Researcher: This site on a toxin from Micrococcales mixes oily side chains with charged ones, so a binder has to cover the former without leaving the latter unpaired. Our binder is an antibody Fv, with heavy (HC) and light (LC) chains each numbered sequentially.

Target: MSITWSSAAGKHGIARDEVIFAMSRAHLVVDPFGPRRAGRLRPPALYIGPSRSGTLEILAMHEPPRHIFVFHVMRLRHSTAAAVGYEGEGT

Starting design: VH: EVKLVESGGGLVKPGGSLKLSCAASGFTSDVYLMSWVRQTADKRLEWVASILFTGYASYSGSVKGRFTISRDIARNILYLQMSSLRSEDTAMYYCARDDVLNSDLHYWGQGTLVTVSA VL: DVVVTQTPLSLPVSLGDQASISCRSSQSLLDKYGNTYVEWYLQKPGQSPKLLIYKVSNRASGVPDRFSGSGSGTDFTLKISRVEAEDLGVYYCFQASHNPPTFGGGTKLEIK

Structure prediction before any mutation:
Amino acid sequence: MSITWSSAAGKHGIARDEVIFAMSRAHLVVDPFGPRRAGRLRPPALYIGPSRSGTLEILAMHEPPRHIFVFHVMRLRHSTAAAVGYEGEGT
Amino acid sequence: EVKLVESGGGLVKPGGSLKLSCAASGFTSDVYLMSWVRQTADKRLEWVASILFTGYASYSGSVKGRFTISRDIARNILYLQMSSLRSEDTAMYYCARDDVLNSDLHYWGQGTLVTVSA
Amino acid sequence: DVVVTQTPLSLPVSLGDQASISCRSSQSLLDKYGNTYVEWYLQKPGQSPKLLIYKVSNRASGVPDRFSGSGSGTDFTLKISRVEAEDLGVYYCFQASHNPPTFGGGTKLEIK
Repeated sequence: MSITWSSAAGKHGIARDEVIFAMSRAHLVVDPFGPRRAGRLRPPALYIGPSRSGTLEILAMHEPPRHIFVFHVMRLRHSTAAAVGYEGEGT
Repeated sequence: EVKLVESGGGLVKPGGSLKLSCAASGFTSDVYLMSWVRQTADKRLEWVASILFTGYASYSGSVKGRFTISRDIARNILYLQMSSLRSEDTAMYYCARDDVLNSDLHYWGQGTLVTVSA
Repeated sequence: DVVVTQTPLSLPVSLGDQASISCRSSQSLLDKYGNTYVEWYLQKPGQSPKLLIYKVSNRASGVPDRFSGSGSGTDFTLKISRVEAEDLGVYYCFQASHNPPTFGGGTKLEIK
């Protein structure tokens, strides 16, 4: 298994261990989240999960057999929570 | 000490259902892969299904649509819900886990036997 | 599916012999990220399988250095430099570079 990260995933200064914890303990997972992106085998999944930096929103793609590509990480936005009907921690 | 213990195997008729459990203990990593692997009487091994720490599940073509892998994170239990069972599903079912993410099946349980017979 | 073919199916040896087991895949096991997920497992009689080698050539924790893995592309080898009684059993190669992950048919290492 491997995990790769876009440059954009680091743009908000959230450490990779925080992202892993948030995904493993997610409050909500939306899979699929939106349409397949160009050049990708599958639509992304959205994770809303806890971290020491607060509640995060994370977009990742799972590629068979066991590859994970994380390309969006930031603190949960109200617009994201509203879009998926999330009313828990961080709203 | 890490440990995996499978249970829930037994004798079932074709078309029947069975739910396997795997109790995991001693593991502390948030990053993992857990899998079901089966071994038939001829000693061949076949990967059945896996689930990542993210909840992403994958299935062999032979079981897709009939089996569901799932987990109880709080209790560290892996499940395999089997339905529409066939004689070809007769095997020893092993639970396996990897936390290092450089391999797939680092730790194995003892297995639980599933027999599908008329 | 990627077919993984092991040879020989049975490998009779004397204790202290060198043993070599071959694993050949129907397509390259080098993935698009530059990784090759080839693993070797030993199943001793009455036991579940145990990991020996991961990523072609890396020994799992506690595996003696008489075990070595090598290879690339489609051809992979497990070598045991000096067979001991505890090494007897069935050896499986396994690829996880492609979905579905697949096992070889096994090689039984046994005393002549």

Modeller: Every structure and every conclusion about binding here is computed, not measured. Each variant is compared with its parent, the best design up to that point.

Researcher: LC A96 only grazes target P65 and R66. Which direction does predicted binding move with LC A96T?

Modeller: Upward, and this becomes the parent. Threonine hydrogen-bonds to target R66, probably giving the arginine a polar partner that alanine's methyl cannot supply.

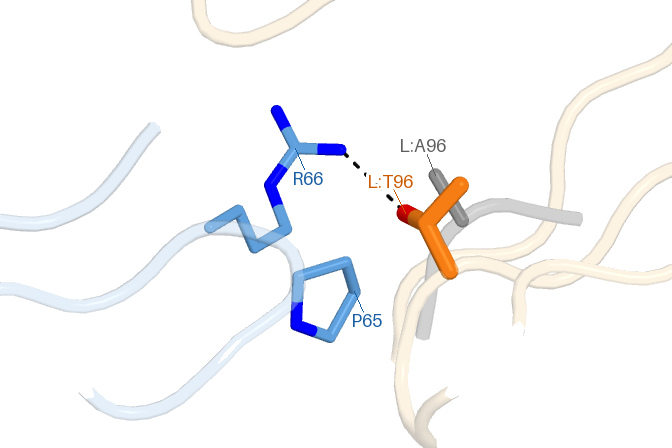
LC A96T near target P65 and R66, with the old side chain gray, the new one orange and target residues blue. Here and below, any dashes link polar atoms that lie close in one sampled model; the text goes by what most predictions agree on, which may be fewer bonds.

Researcher: HC L33 rests against target M1, and LC P101 against P65. Would HC L33Y/LC P101E be a predicted gain or loss?

Modeller: A gain, and both carry forward. The tyrosine lies against target R66, while the glutamate keeps the P65 contact and forms a salt bridge with R66. LC T96 trades its hydrogen bond for packing. A ring and a carboxylate plausibly suit arginine's flat, positive tip, but neither change is isolated.

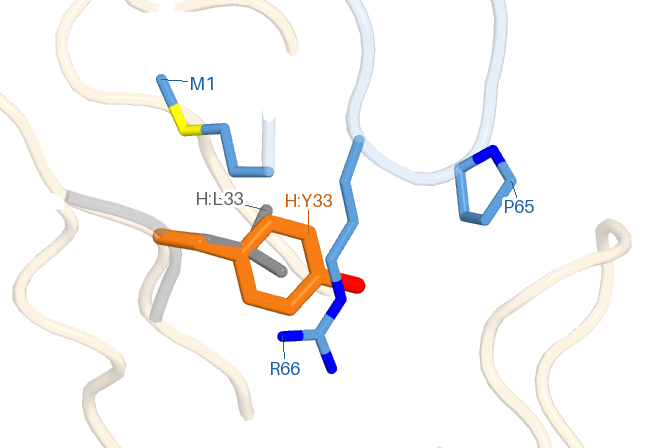
HC L33Y with target M1, P65 and R66.

Researcher: HC T54 touches target M23 and Y47 and hydrogen-bonds to H62. If HC T54S were the only difference, would predicted binding stay the same?

Modeller: No, it would fall sharply, so the parent stays. Serine keeps both packing partners, but its hydrogen bond shifts to target Y47, and HC F53 loses M23. Threonine's methyl may fill space and hold the hydroxyl toward H62.

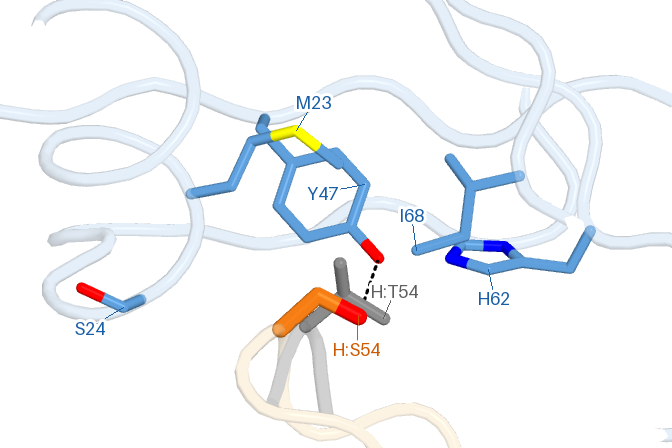
HC T54S with target M23, Y47 and H62.

Researcher: HC L52 contacts target M1 and I68, and HC V100 contacts M1. HC Y56 hydrogen-bonds to R42 and lies against it, H62 and P64. Where does HC L52M/Y56V/V100A take predicted binding?

Modeller: Downward, so none is kept. Methionine exchanges target M1 for R66, valine retains only H62, and alanine hardly reaches M1. Thinner cover over M1 and the lost R42 bond could both contribute.

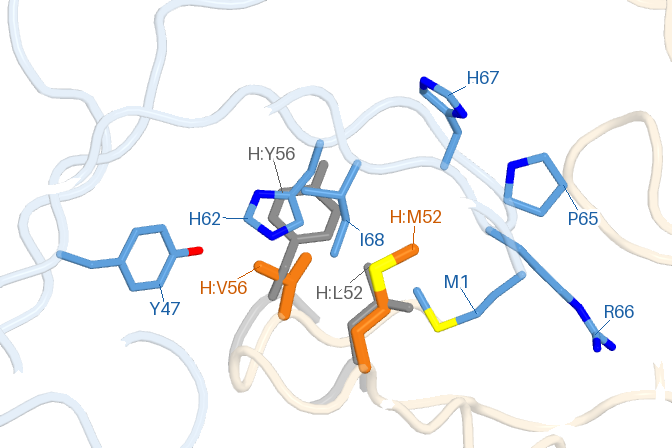
HC L52M/Y56V with target M1, H62, R66 and I68.

Researcher: HC Y33 leans on target R66. Is HC Y33F a gain or a loss in the predictions?

Modeller: A large loss, and tyrosine stays. Phenylalanine still leans on R66, so the contacts don't explain it. The missing hydroxyl is the only chemical difference, suggesting that this spot needs polarity as well as a ring.

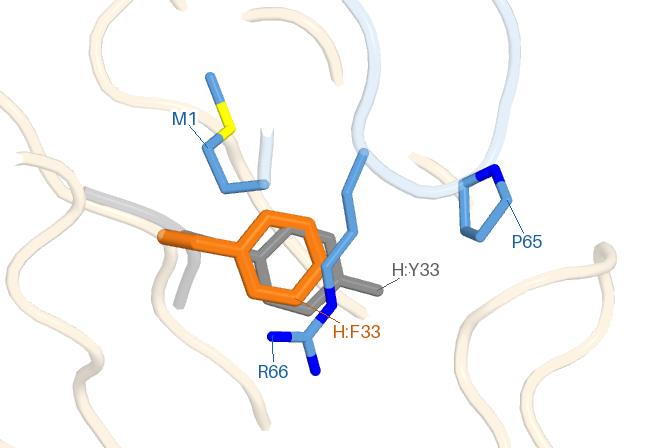
HC Y33F with target M1, P65 and R66.

Researcher: HC D30 forms a salt bridge with target R25, and HC F53 nestles among M1, I3, I20, M23, S24 and I68. Would predicted binding hold steady with HC D30N/F53S?

Modeller: No, it would drop steeply, and both are discarded. Asparagine swaps the salt bridge for hydrogen bonds to the backbone of target S24 and A26, while serine merely brushes Y47. Vacating that hydrophobic patch is a likely cost, though the lost charge may matter too.

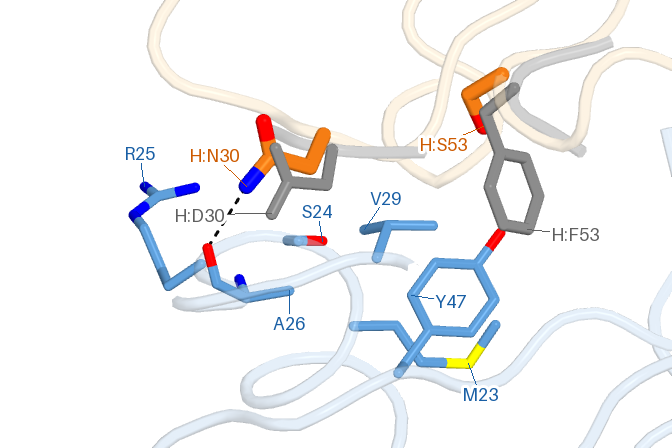
HC D30N/F53S with target M23, S24, R25, A26 and Y47, the old binder laid onto the new pose.

Researcher: LC S97 just skims target P65. Which way does predicted binding go with LC S97G?

Modeller: Nowhere; it stays about flat, and the parent stands. Glycine skims target P64 and P65, so the serine side chain probably contributes little.

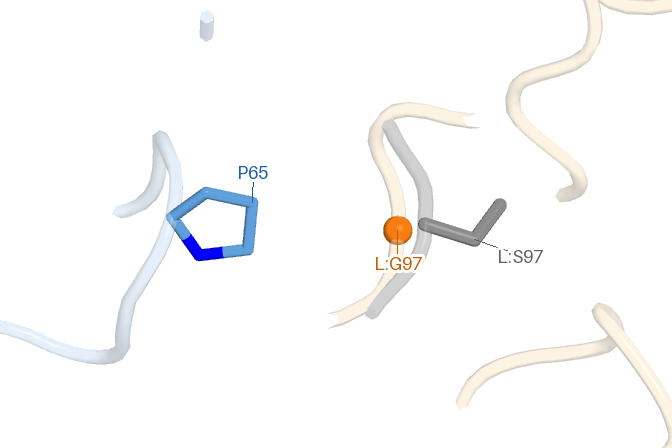
LC S97G beside target P65.

Researcher: HC Y56 meets target R42, H62 and P64, and LC N99 sits against P64 and P65. Would HC Y56I/LC N99A be an expected gain or loss?

Modeller: A loss, so neither is kept. Alanine retains both prolines, but isoleucine touches only target H62, and HC T54 loses its hydrogen bond there. That points toward the tyrosine's removal, without isolating it.

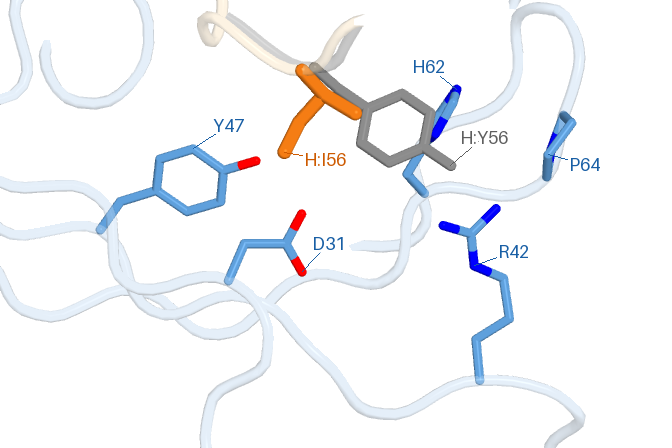
HC Y56I with target R42, H62 and P64.

Researcher: HC D30 pairs with target R25, and HC Y56 bonds to R42. With HC D30N/Y56L as the only difference, would predicted binding be unchanged?

Modeller: No, it would be far weaker, and the parent stays. Asparagine is only marginally in touch with target S24 and R25, leucine keeps just H62, and the bond from HC T54 to H62 disappears. Depriving both arginines of their partners is the likely trouble.

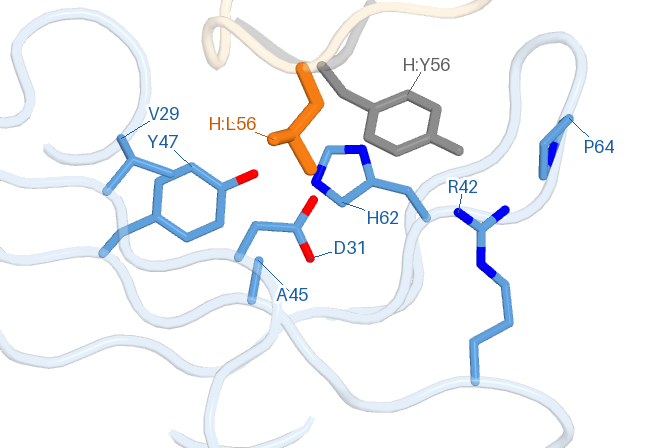
HC Y56L with target R42, H62 and P64.

Researcher: HC S58 has no consistent target contact, HC D98 forms a salt bridge with target R66, and LC N99 touches P64 and P65. Which direction does predicted binding take with HC S58Y/HC D98H/LC N99L?

Modeller: Upward, and all three enter the parent. The new tyrosine covers target P64 and P65 and hydrogen-bonds to the P65 backbone, while leucine contacts P64. Histidine gives up the salt bridge and scarcely meets R66, but HC Y33 now hydrogen-bonds to that arginine. Covering the nonpolar proline rings may drive the improvement, though the credit cannot be divided.

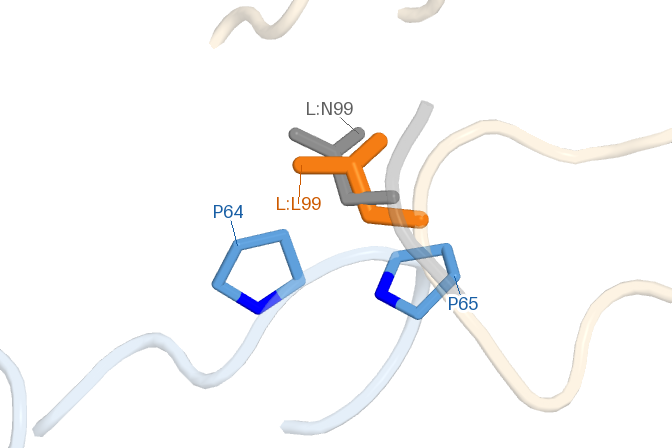
LC N99L with target P64 and P65.

Researcher: HC V31 touches target I20, HC L52 touches M1 and I68, and HC Y56 bonds to R42 while resting on H62. Is HC V31L/L52Y/Y56Q a computed gain or loss?

Modeller: A heavy loss, so all are dropped. Leucine keeps target I20, the new tyrosine leaves I68 for H62 and P65, and glutamine bonds to Y47 and H62 instead of R42. HC Y33 and F53 lose M1, and HC T54 loses its H62 bond. The new hydrogen bonds apparently cannot repay that disruption.

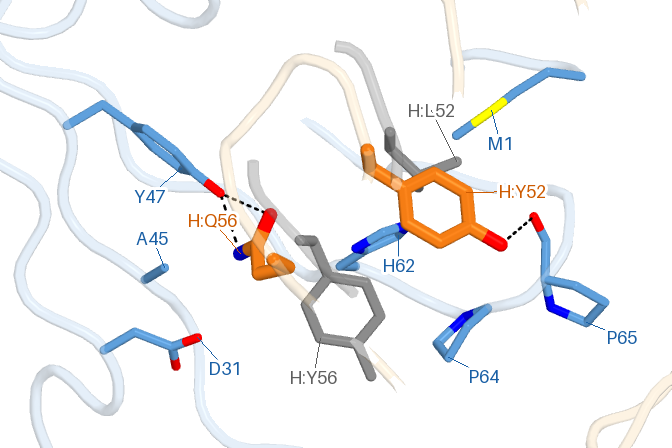
HC L52Y/Y56Q with target M1, Y47, H62 and P65.

Researcher: LC T96 sits against target R66. If LC T96M were the sole difference, would predicted binding remain the same?

Modeller: No, it would decrease, so threonine stays. Methionine still touches R66 and bonds to it through its own backbone. However, HC Y33 loses its bond to R66, and LC Y33 its bond to target H67. The longer side chain may crowd this polar network.

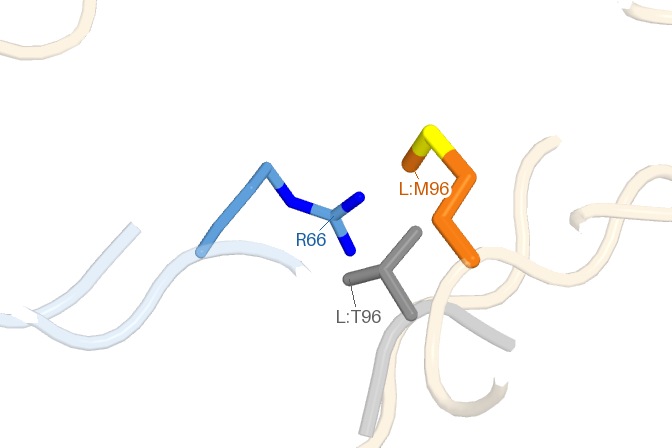
LC T96M beside target R66.

Researcher: HC Y33 contacts target M1 and bonds to R66. HC T54 contacts M23 and Y47 and bonds to H62, and HC Y56 bonds to R42. Where does predicted binding move with HC Y33E/T54A/Y56I?

Modeller: Far downward, and none is kept. Glutamate makes a salt bridge with target R66 but leaves M1, alanine keeps only Y47, and isoleucine touches D31 and H62. HC F53 also loses M1, I3 and I20. An added charge pair seems unable to offset so much lost packing and hydrogen bonding.

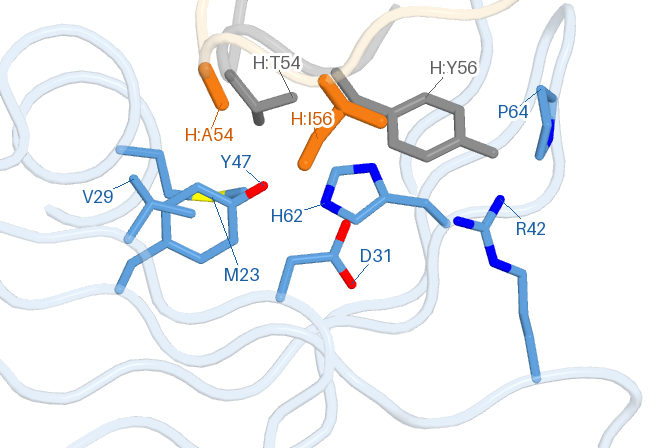
HC T54A/Y56I with target M23, D31, R42, Y47 and H62.

Researcher: HC Y33 and T54 have those same partners, and LC E39 forms a salt bridge with target R66. Would HC Y33V/HC T54S/LC E39N be a predicted gain or loss?

Modeller: A large loss, leaving the parent in place. Valine touches only target M1, serine again bonds to Y47 instead of H62, and asparagine makes no lasting contact. HC D104 picks up a salt bridge with R66, apparently without compensating. The serine was very costly alone, so the other changes are hard to judge.

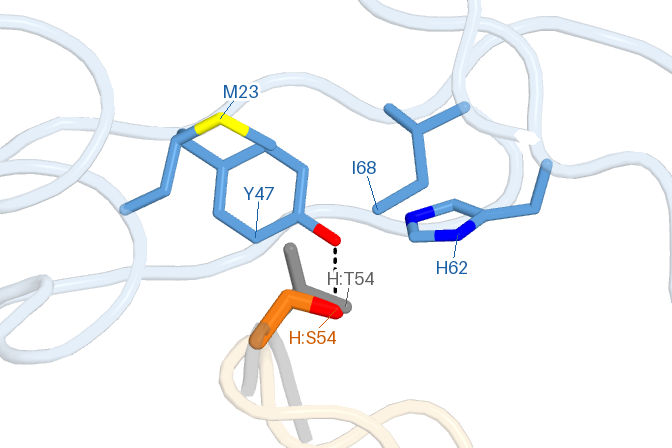
HC T54S with target M23, Y47 and H62.

Researcher: HC Y56 bonds to target R42, LC Y37 brushes M1 and S2, and LC F94 brushes R66. Would predicted binding stay level with HC Y56V/LC Y37R/LC F94L?

Modeller: No, it would decline sharply, so these are left behind. Valine keeps only target H62, arginine hydrogen-bonds to S2, and leucine loses touch. HC Y33 loses its R66 bond, and HC F53 loses M1 and M23. Removing these rings may loosen the surrounding packing, but no single change can be blamed.

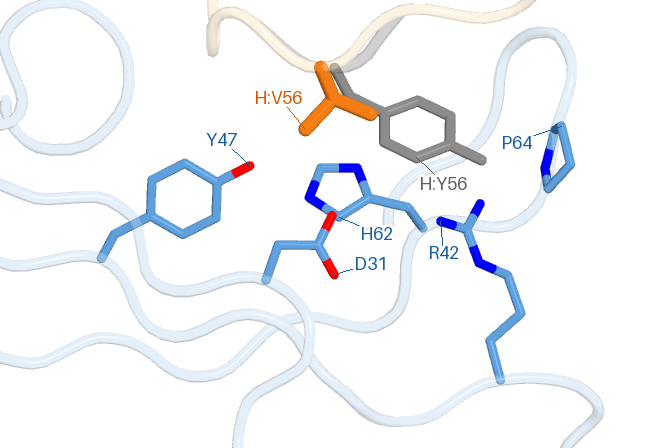
HC Y56V with target R42, H62 and P64.

Researcher: HC L101 makes only glancing contact with target I20. Which direction does predicted binding move with HC L101W?

Modeller: It stays roughly flat, and leucine remains. Tryptophan lies against target D17 and I20, yet the extra contact brings no clear benefit, perhaps because it is peripheral.

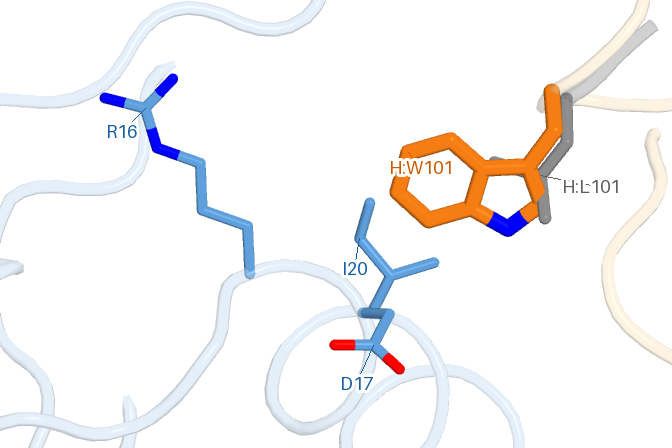
HC L101W with target R16, D17 and I20.

Researcher: Which design comes out best overall?

Modeller: The one carrying HC L33Y/S58Y/D98H and LC A96T/N99L/P101E. It is predicted to bind far better than the start, with a confidently modelled interface.

Final design: VH: EVKLVESGGGLVKPGGSLKLSCAASGFTSDVYYMSWVRQTADKRLEWVASILFTGYAYYSGSVKGRFTISRDIARNILYLQMSSLRSEDTAMYYCARHDVLNSDLHYWGQGTLVTVSA VL: DVVVTQTPLSLPVSLGDQASISCRSSQSLLDKYGNTYVEWYLQKPGQSPKLLIYKVSNRASGVPDRFSGSGSGTDFTLKISRVEAEDLGVYYCFQTSHLPETFGGGTKLEIK

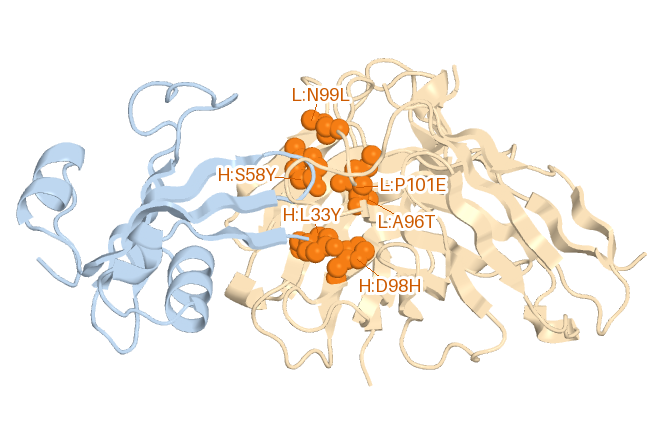
The final complex, with the target pale blue, the binder pale orange and side chains that differ from the start as orange spheres.

Researcher: What does this target want from a binder?

Modeller: The predictions favor hydrophobic cover for the target patch around M1, I20, M23 and I68, centred on the ring of HC F53 and supported by HC V31, L52 and V100. They favor surrounding target R66 with a tyrosine at HC 33, a compact threonine at LC 96 and glutamates at LC 39 and 101. HC Y58 and LC L99 cover the target's proline loop, and HC T54 supplies both a methyl and a hydroxyl near M23 and H62. The favored design also pairs HC D30 with target R25, HC Y56 with R42, LC K32 with E63, and LC Y33 with E63 and H67.

The predictions argue against even small trims at HC Y33 and T54, and against methionine at LC 96. Every variant replacing HC D30, L52, F53 or Y56 also fares worse, though always alongside other changes. A new hydrogen bond or salt bridge is not expected to help when it comes at the cost of this packing and these existing partners.